The target is dUTP diphosphatase from Clostridium.

Target sequence: MKNLTLKIKMMDKNLTKIGGDILGEWYDLRCSDLISLNGQDIGISKMFERTKIKYKKGDILQLGLGIATELPEGYEAVINPRSSTFKNYGFLLTNSQGVIDCTYRGQWMAMVYCTRDGEISYNDRFLQFRIQKQQPLINIEFVDELSQTKRGEGGYGSTGVK

Starting minibinder sequence: SYDVNDPNWEKVQVIEVKGETYYVVLKDGIATLLDADGEPLLEKKVPKNATEEQFQEAVKIFKFLQKYYLVPEKKN

Co-folded model of the target and the binder:
């Protein structure tokens, strides 16, 4: 099995570097910047490490993640909350799951809906990502009938009875 | 930290938000919000030869963020 190479540009060099040593783990993503707030571009170009954003229920934050990548050809990145994200921040991703295609070279960003008042600090981990093979080219054929299998239209290992 | 008395700042403005003093300084197309000790909090890019109006727009945004969205730093 060959290891893939993921090239990462740390656009924010003060963030903790991306990485991990455990096979199959997702990598953490951190809060770097406040790009927009409730649909308004704020235009902040740098948050300093002592900065903490206090938000209110109903706010929509677009947060910069401080990295850009060159994904290997044929792969995409998938971005999800961490298991603790809702507990710690009350965030829901507005697109449910982020997808970064292999040609994107810009800063990774995330837009979150705030379900309650809270705060997030610079460099906090609040998302995670993995890479995966992109969908292959698919030929679609519409048919009137499907072939039969043991599972068929049944539940667990369907069975035919009379 | 930044020296607010540095003669190389193109603009320096003192602002007050919720009874606390901050500074906004401008140099080379970058407006920077500083706390009372000169520690930087935020940067915002502005046009390289920003007019006074463009600088004041950045100041307005910093005041808004500091008032409603940034947690004040506790000293010592």
């Amino acid at each position: 099995m060959k290891n893939l190479t993921l090239k990462i540009k740390m656009m924010d060099k003060n963030l903790t570097k991306i990485g991990g040593d455990i096979l199959g783990e997702w990598y953490d993503l951190r809060c770097s910047d406040l790009i927009s707030l409730n649909g308004q571009d704020i235009g902040i170009s740098k948050m300093f490490e002592r900065t903490k954003i206090k938000y209110k229920k109903g706010d929509i934050l677009q947060l910069g993640l401080g990295i850009a990548t060159e994904l290997p050809e044929g792969y995409e990145a998938v971005i999800n909350p961490r298991s603790s994200t809702f507990k710690n921040y009350g965030f829901l991703l507005t697109n449910s799951q982020g997808v970064i295609d292999c040609t994107y070279r810009g800063q990774w960003m995330a837009m979150v809906y705030c379900t309650r008042d809270g705060e997030i600090s610079y460099n906090d981990r609040f998302l995670q990502f993995r890479i995966q093979k992109q969908q292959p080219l698919i030929n679609i054929e519409f048919v009137d009938e499907l072939s039969q299998t043991k599972r068929g239209e049944g539940g667990y290992g369907s069975t035919g009875v009379k | 930290s930044y020296d607010v008395n540095d003669p190389n700042w193109e603009k320096v403005q003192v602002i007050e938000v919720k009874g606390e003093t901050y500074y906004v300084v401008l140099k080379d197309g970058i407006a920077t919000l500083l706390d009372a000790d000169g520690e930087p909090l935020l940067e915002k890019k502005v046009p390289k030869n920003a007019t006074e109006e463009q600088f004041q727009e950045a100041v307005k945004i910093f005041k808004f963020l500091q008032k409603y969205y940034l947690v004040p730093e506790k000293k010592n």

All structures here are predicted, and every change in binding is a computational model's assessment of them rather than a measurement.

## Aspartate at 73

What does E to D at position 73 of the binder do? Predicted binding stays about the same. The binder's E73, in a loop, lies against the target's R50 and forms a salt bridge with it, while the shorter aspartate only grazes R50. That bridge seems dispensable, and the starting design remains the parent.

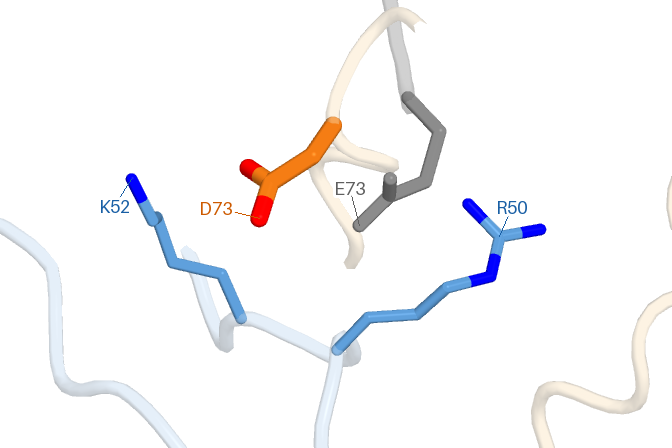
E to D at position 73, with the old side chain in gray, the new one in orange and the target's R50 and K52 in blue. Here and below, any dashes link polar atoms that lie close in one sampled model; the text counts only contacts that most of the models share.

## Two loop edits

What about P to A at position 40 with E to R at position 73? This candidate is also predicted to bind much like the parent, and is set aside. Alanine rests on the target's F48 as proline does. Arginine stays against the target's R50 but cannot form the salt bridge, again suggesting that the pairing adds little.

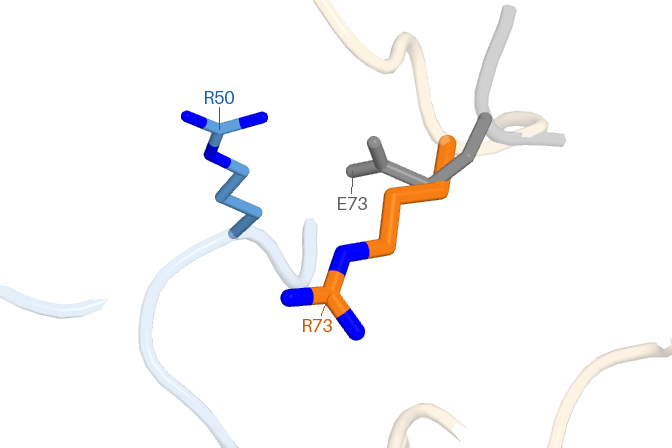
E to R at position 73, beside the target's R50.

## Lysine at 69

How does Y to K at position 69 fare? It is predicted to bind more weakly, so tyrosine stays. From the binder's helix, Y69 nestles against the target's L37, Y55 and D59, hydrogen bonds to D59 and pairs backbones with K54. Lysine keeps the L37 contact and the backbone bond and forms a salt bridge with D59, but loses Y55. Even with another new bridge, from the binder's E73 to the target's K52, charge pairing apparently cannot replace the ring's packing.

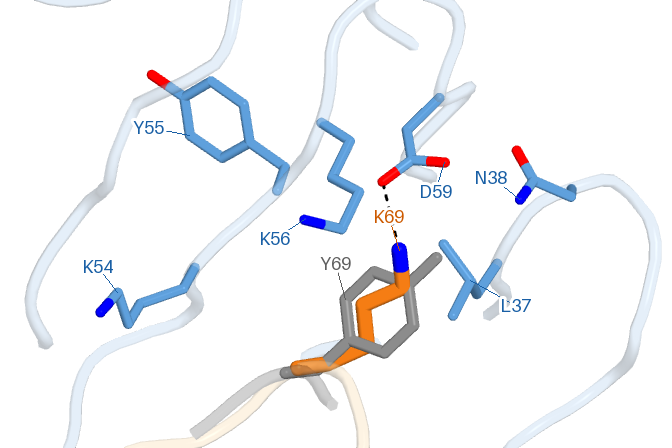
Y to K at position 69, among the target's L37, K54, Y55 and D59.

## Leucine at 66

What happens with Q to L at position 66? The candidate is predicted to bind more tightly and becomes the parent. Neither side chain makes lasting contact with the target, so contacts do not explain the gain. Leucine generally favors helices and might steady this one, which carries the binder's L65 and Y69.

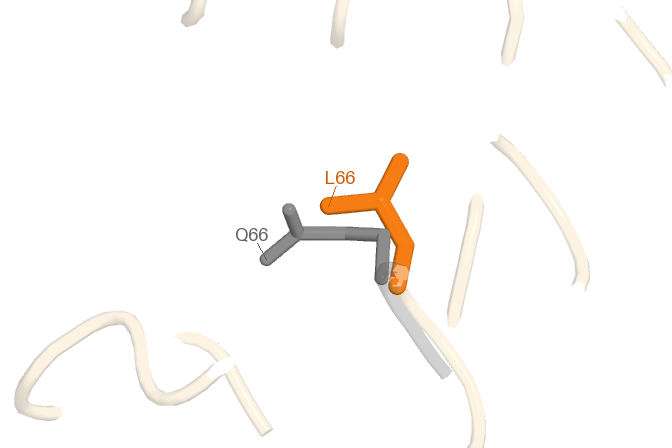
Q to L at position 66, with no target residue near enough to be drawn.

## Aromatics at 69 and 75

Does Y to F at position 69, with K to Y at position 75, make a difference? Modelled binding is about level, and neither edit is kept. Phenylalanine still lies against the target's L37 and D59 and bonds to the K54 backbone, but gives up the D59 hydrogen bond and the Y55 contact. Either residue at 75 only brushes the target's R50. The ring at 69 seems to matter more than its hydroxyl.

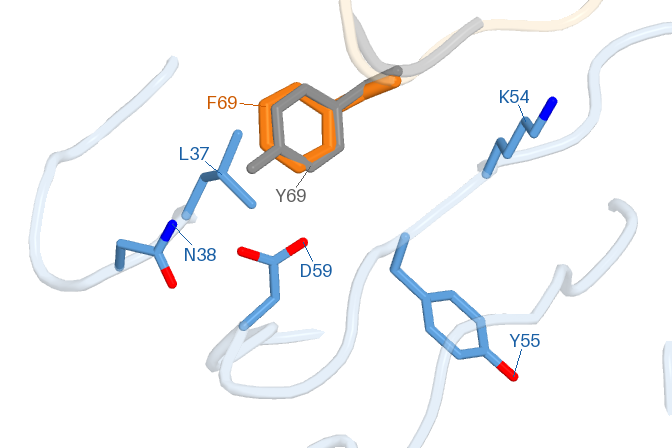
Y to F at position 69, with the target's L37, K54, Y55 and D59.

## Tryptophan at 65

What comes of L to W at position 65? This candidate is predicted to bind far more weakly and is dropped. The helix's L65 sits on the target's I42 and I44, and tryptophan reaches L34 and L37 as well. Other contacts shift, however, and the hydrogen bonds from the binder's L41 and Y69 to the target's T51 and D59 disappear. The bulky ring may push the interface out of alignment.

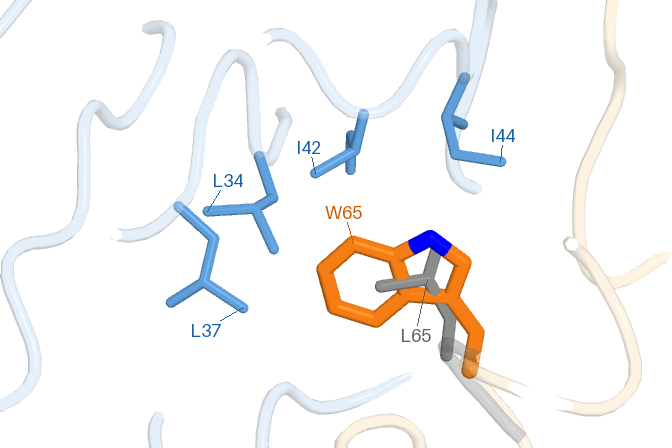
L to W at position 65, with the target's L34, L37, I42 and I44.

## A strand edit and a helix edit

How about E to D at position 43 plus L to F at position 65? The pair is predicted to bind more weakly, leaving the parent in place. Aspartate preserves the backbone pairing with the target's S45 and K46 but loses a further hydrogen bond to S45. Phenylalanine trades the target's I44 for L34. Either edit could be responsible, though a poor fit at 65 would agree with the tryptophan result.

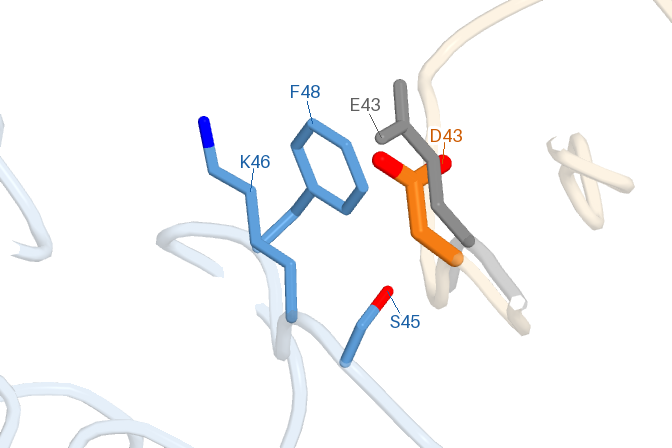
E to D at position 43, alongside the target's S45, K46 and F48.

## Neighboring lysines

What follows from K to A at position 44 and K to V at position 45? Predicted binding hardly moves, and the lysines stay. On the binder's strand, K44 hydrogen bonds to the backbone of the target's I42, and K45 leans on its S45. The smaller replacements only skim this stretch of the target, so neither lysine contact looks essential.

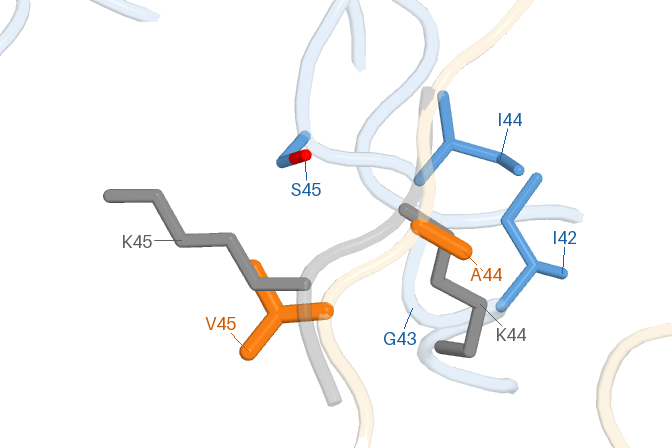
K to A at position 44 and K to V at position 45, near the target's I42, G43, I44 and S45.

## Isoleucine at 42

Does L to I at position 42 change anything? The candidate is predicted to bind about as tightly as the parent, which is retained. Both isomers pack from the binder's strand onto the target's I44 and M47, a hydrophobic patch that appears to accept either branching pattern.

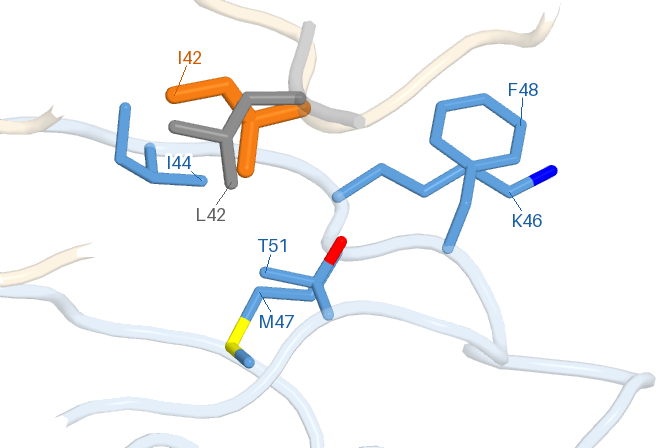
L to I at position 42, with the target's I44, M47 and T51.

## Glutamate at 45

What is the effect of K to E at position 45? Computed binding is essentially unchanged, and the edit is left behind. Glutamate lies against the target's S45 just as lysine does. With a neutral serine as its partner, this position seems indifferent to charge.

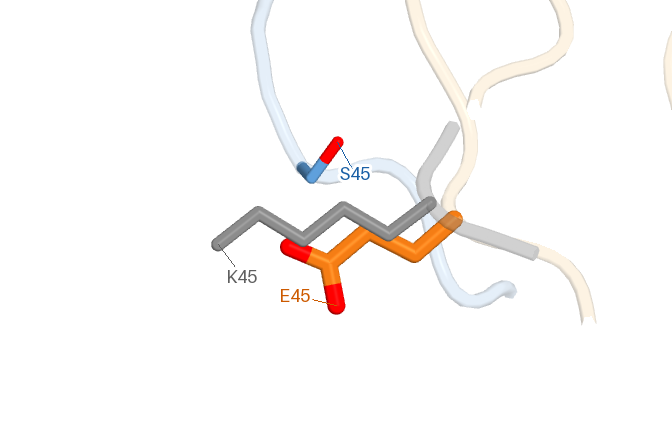
K to E at position 45, next to the target's S45.

## Aspartate at 69

Where does Y to D at position 69 lead? The candidate is predicted to bind far more weakly and is discarded. No reliable bound arrangement emerges, so there are no new contacts to inspect. Plausibly, aspartate is too small to cover the target's L37 and Y55 as tyrosine does, and its charge is unwelcome beside the target's D59.

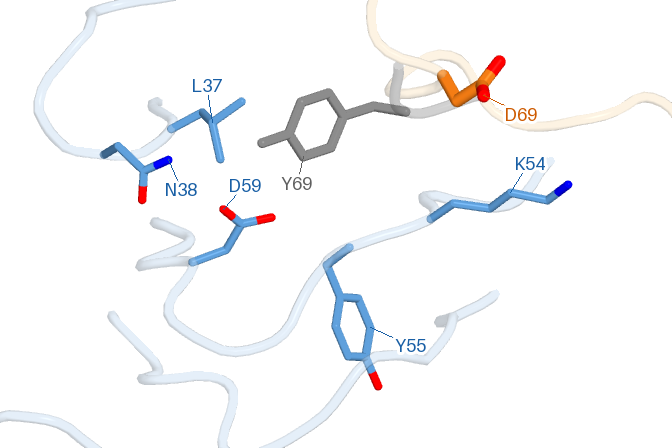
Y to D at position 69, with the target's L37, K54, Y55 and D59.

## Glutamate at 44

How does the binder take K to E at position 44? It is predicted to bind more weakly, so the parent stands. Lysine donates a hydrogen bond to the backbone of the target's I42, whereas glutamate cannot and rests on the target's G43. Since alanine is tolerated in the earlier pair, the likelier problem is a negative charge near backbone oxygens, rather than the missing bond alone.

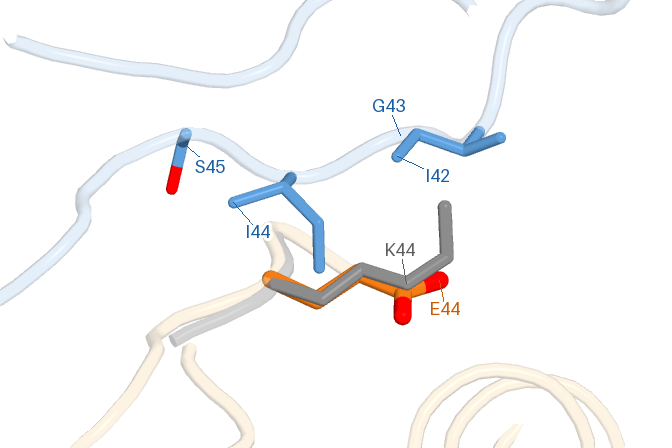
K to E at position 44, near the target's I42, G43, I44 and S45.

## Aromatics at 41 and 65

What do L to F at position 41 and L to W at position 65 do together? The candidate is predicted to bind more weakly, and both leucines stay. On the strand, phenylalanine keeps the backbone hydrogen bonds to the target's F48 and T51 but loses contact with R50. Tryptophan gains the target's L34 and L37 and leaves I44. It is the likelier cause, given its large predicted cost alone, though why the loss is milder here is unclear.

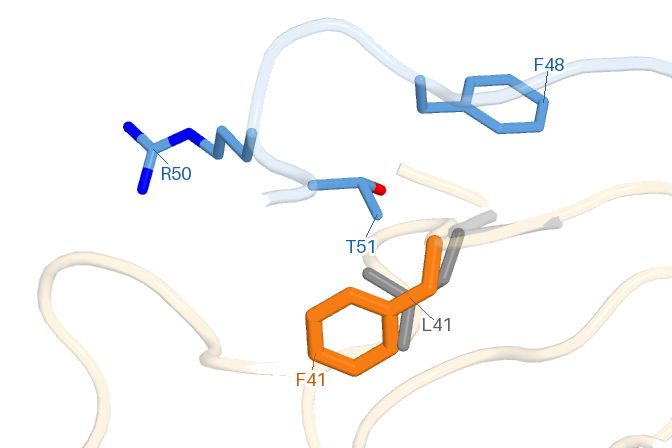
L to F at position 41, with the target's F48, R50 and T51.

## Acids at 71 and 73

What about V to E at position 71 with E to D at position 73? This candidate is predicted to bind more tightly, and both edits pass into the parent. Like valine, glutamate pairs its backbone with the target's K52 and lies against K54, but it adds a salt bridge to K54, despite the target's acidic E119 nearby.

The binder's E73 has no stable contact in the outgoing parent, whereas D73 pairs backbones with the target's R50 and forms a salt bridge with K52. Acids appear to suit this basic stretch. D73 alone makes no clear difference in the starting design and E71 is never tried alone, so the credit goes to the pair.

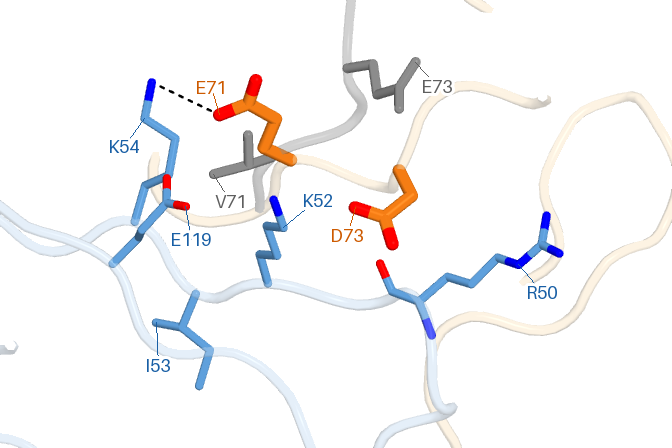
V to E at position 71 and E to D at position 73, with the target's R50, K52, K54 and E119.

## Tyrosine at 40

How does P to Y at position 40 turn out? It is predicted to bind more weakly, and proline is retained. Both residues lie on the target's F48, but with tyrosine the binder's neighboring L41 loses its backbone hydrogen bond to the target's T51 and simply rests against it. Proline's rigidity may help position the start of the strand, or, since alanine is tolerated in an earlier pair, tyrosine may just be too large.

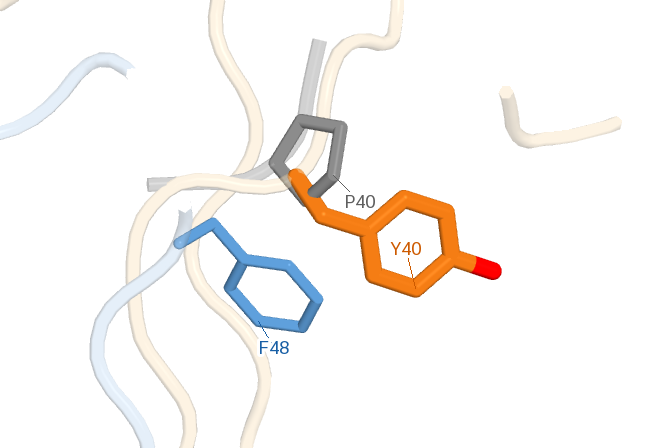
P to Y at position 40, beside the target's F48.

## Tryptophan at 69

What does Y to W at position 69 bring? The candidate is predicted to bind more weakly and goes no further. Tyrosine's contacts with the target's L37, Y55 and D59 vanish, as does its backbone bond to K54, leaving only glancing contact with K52, I53 and K54. The larger ring probably does not fit the site.

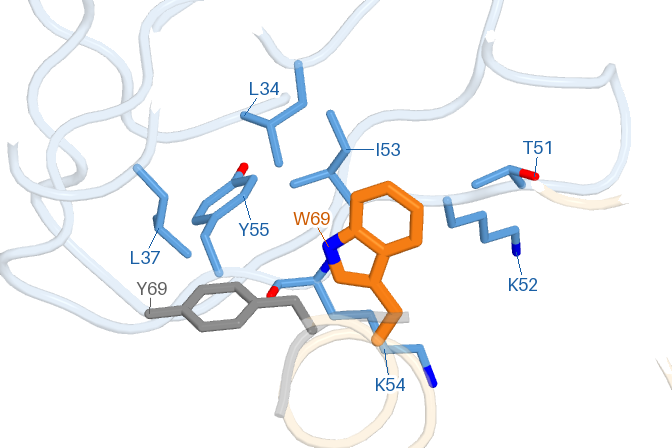
Y to W at position 69, among the target's L37, K52, I53, K54 and Y55.

## Isoleucine at 72

What happens with P to I at position 72? The candidate is predicted to bind more tightly, and the edit is kept. Proline scarcely reaches the target's R50, while isoleucine packs against it, and the binder's L70 now meets the target's T51. Isoleucine generally suits strands better than proline, so backbone shape may contribute along with the packing.

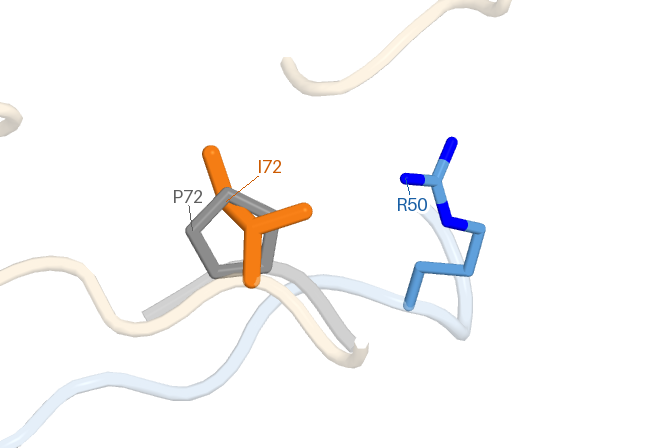
P to I at position 72, beside the target's R50.

## What the target wants

The best design carries Q to L at position 66, V to E at position 71, P to I at position 72 and E to D at position 73. It is predicted to bind far more tightly than the start, with a confidently modelled interface.

Final sequence: SYDVNDPNWEKVQVIEVKGETYYVVLKDGIATLLDADGEPLLEKKVPKNATEEQFQEAVKIFKFLLKYYLEIDKKN

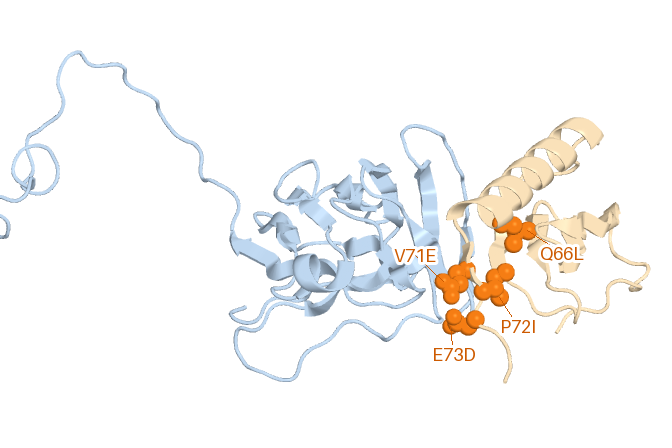
The final complex, with the target in pale blue, the binder in pale orange and the side chains that differ from the start as orange spheres.

The predictions favor a binder that pairs backbones with the target along two stretches. The binder's L41 and E43 bond to the target's S45, K46 and F48, and its Y69, E71 and D73 bond to the target's K54, K52 and R50. Along that second, basic stretch, they favor acids at binder positions 71 and 73 together, with isoleucine between them.

Hydrophobic packing appears to depend on size. The binder's L42, F62 and L65 cover the target's I44 and its neighbors, with leucine or isoleucine accepted at 42 and leucine preferred at 65. Position 69 does best with a tyrosine or phenylalanine ring against the target's L37, and leucine at 66 helps without steady target contact.

Binder position 45 tolerates varied side chains. The predictions argue against large rings at 65, tyrosine at 40, glutamate at 44, and either a charged residue or tryptophan at 69.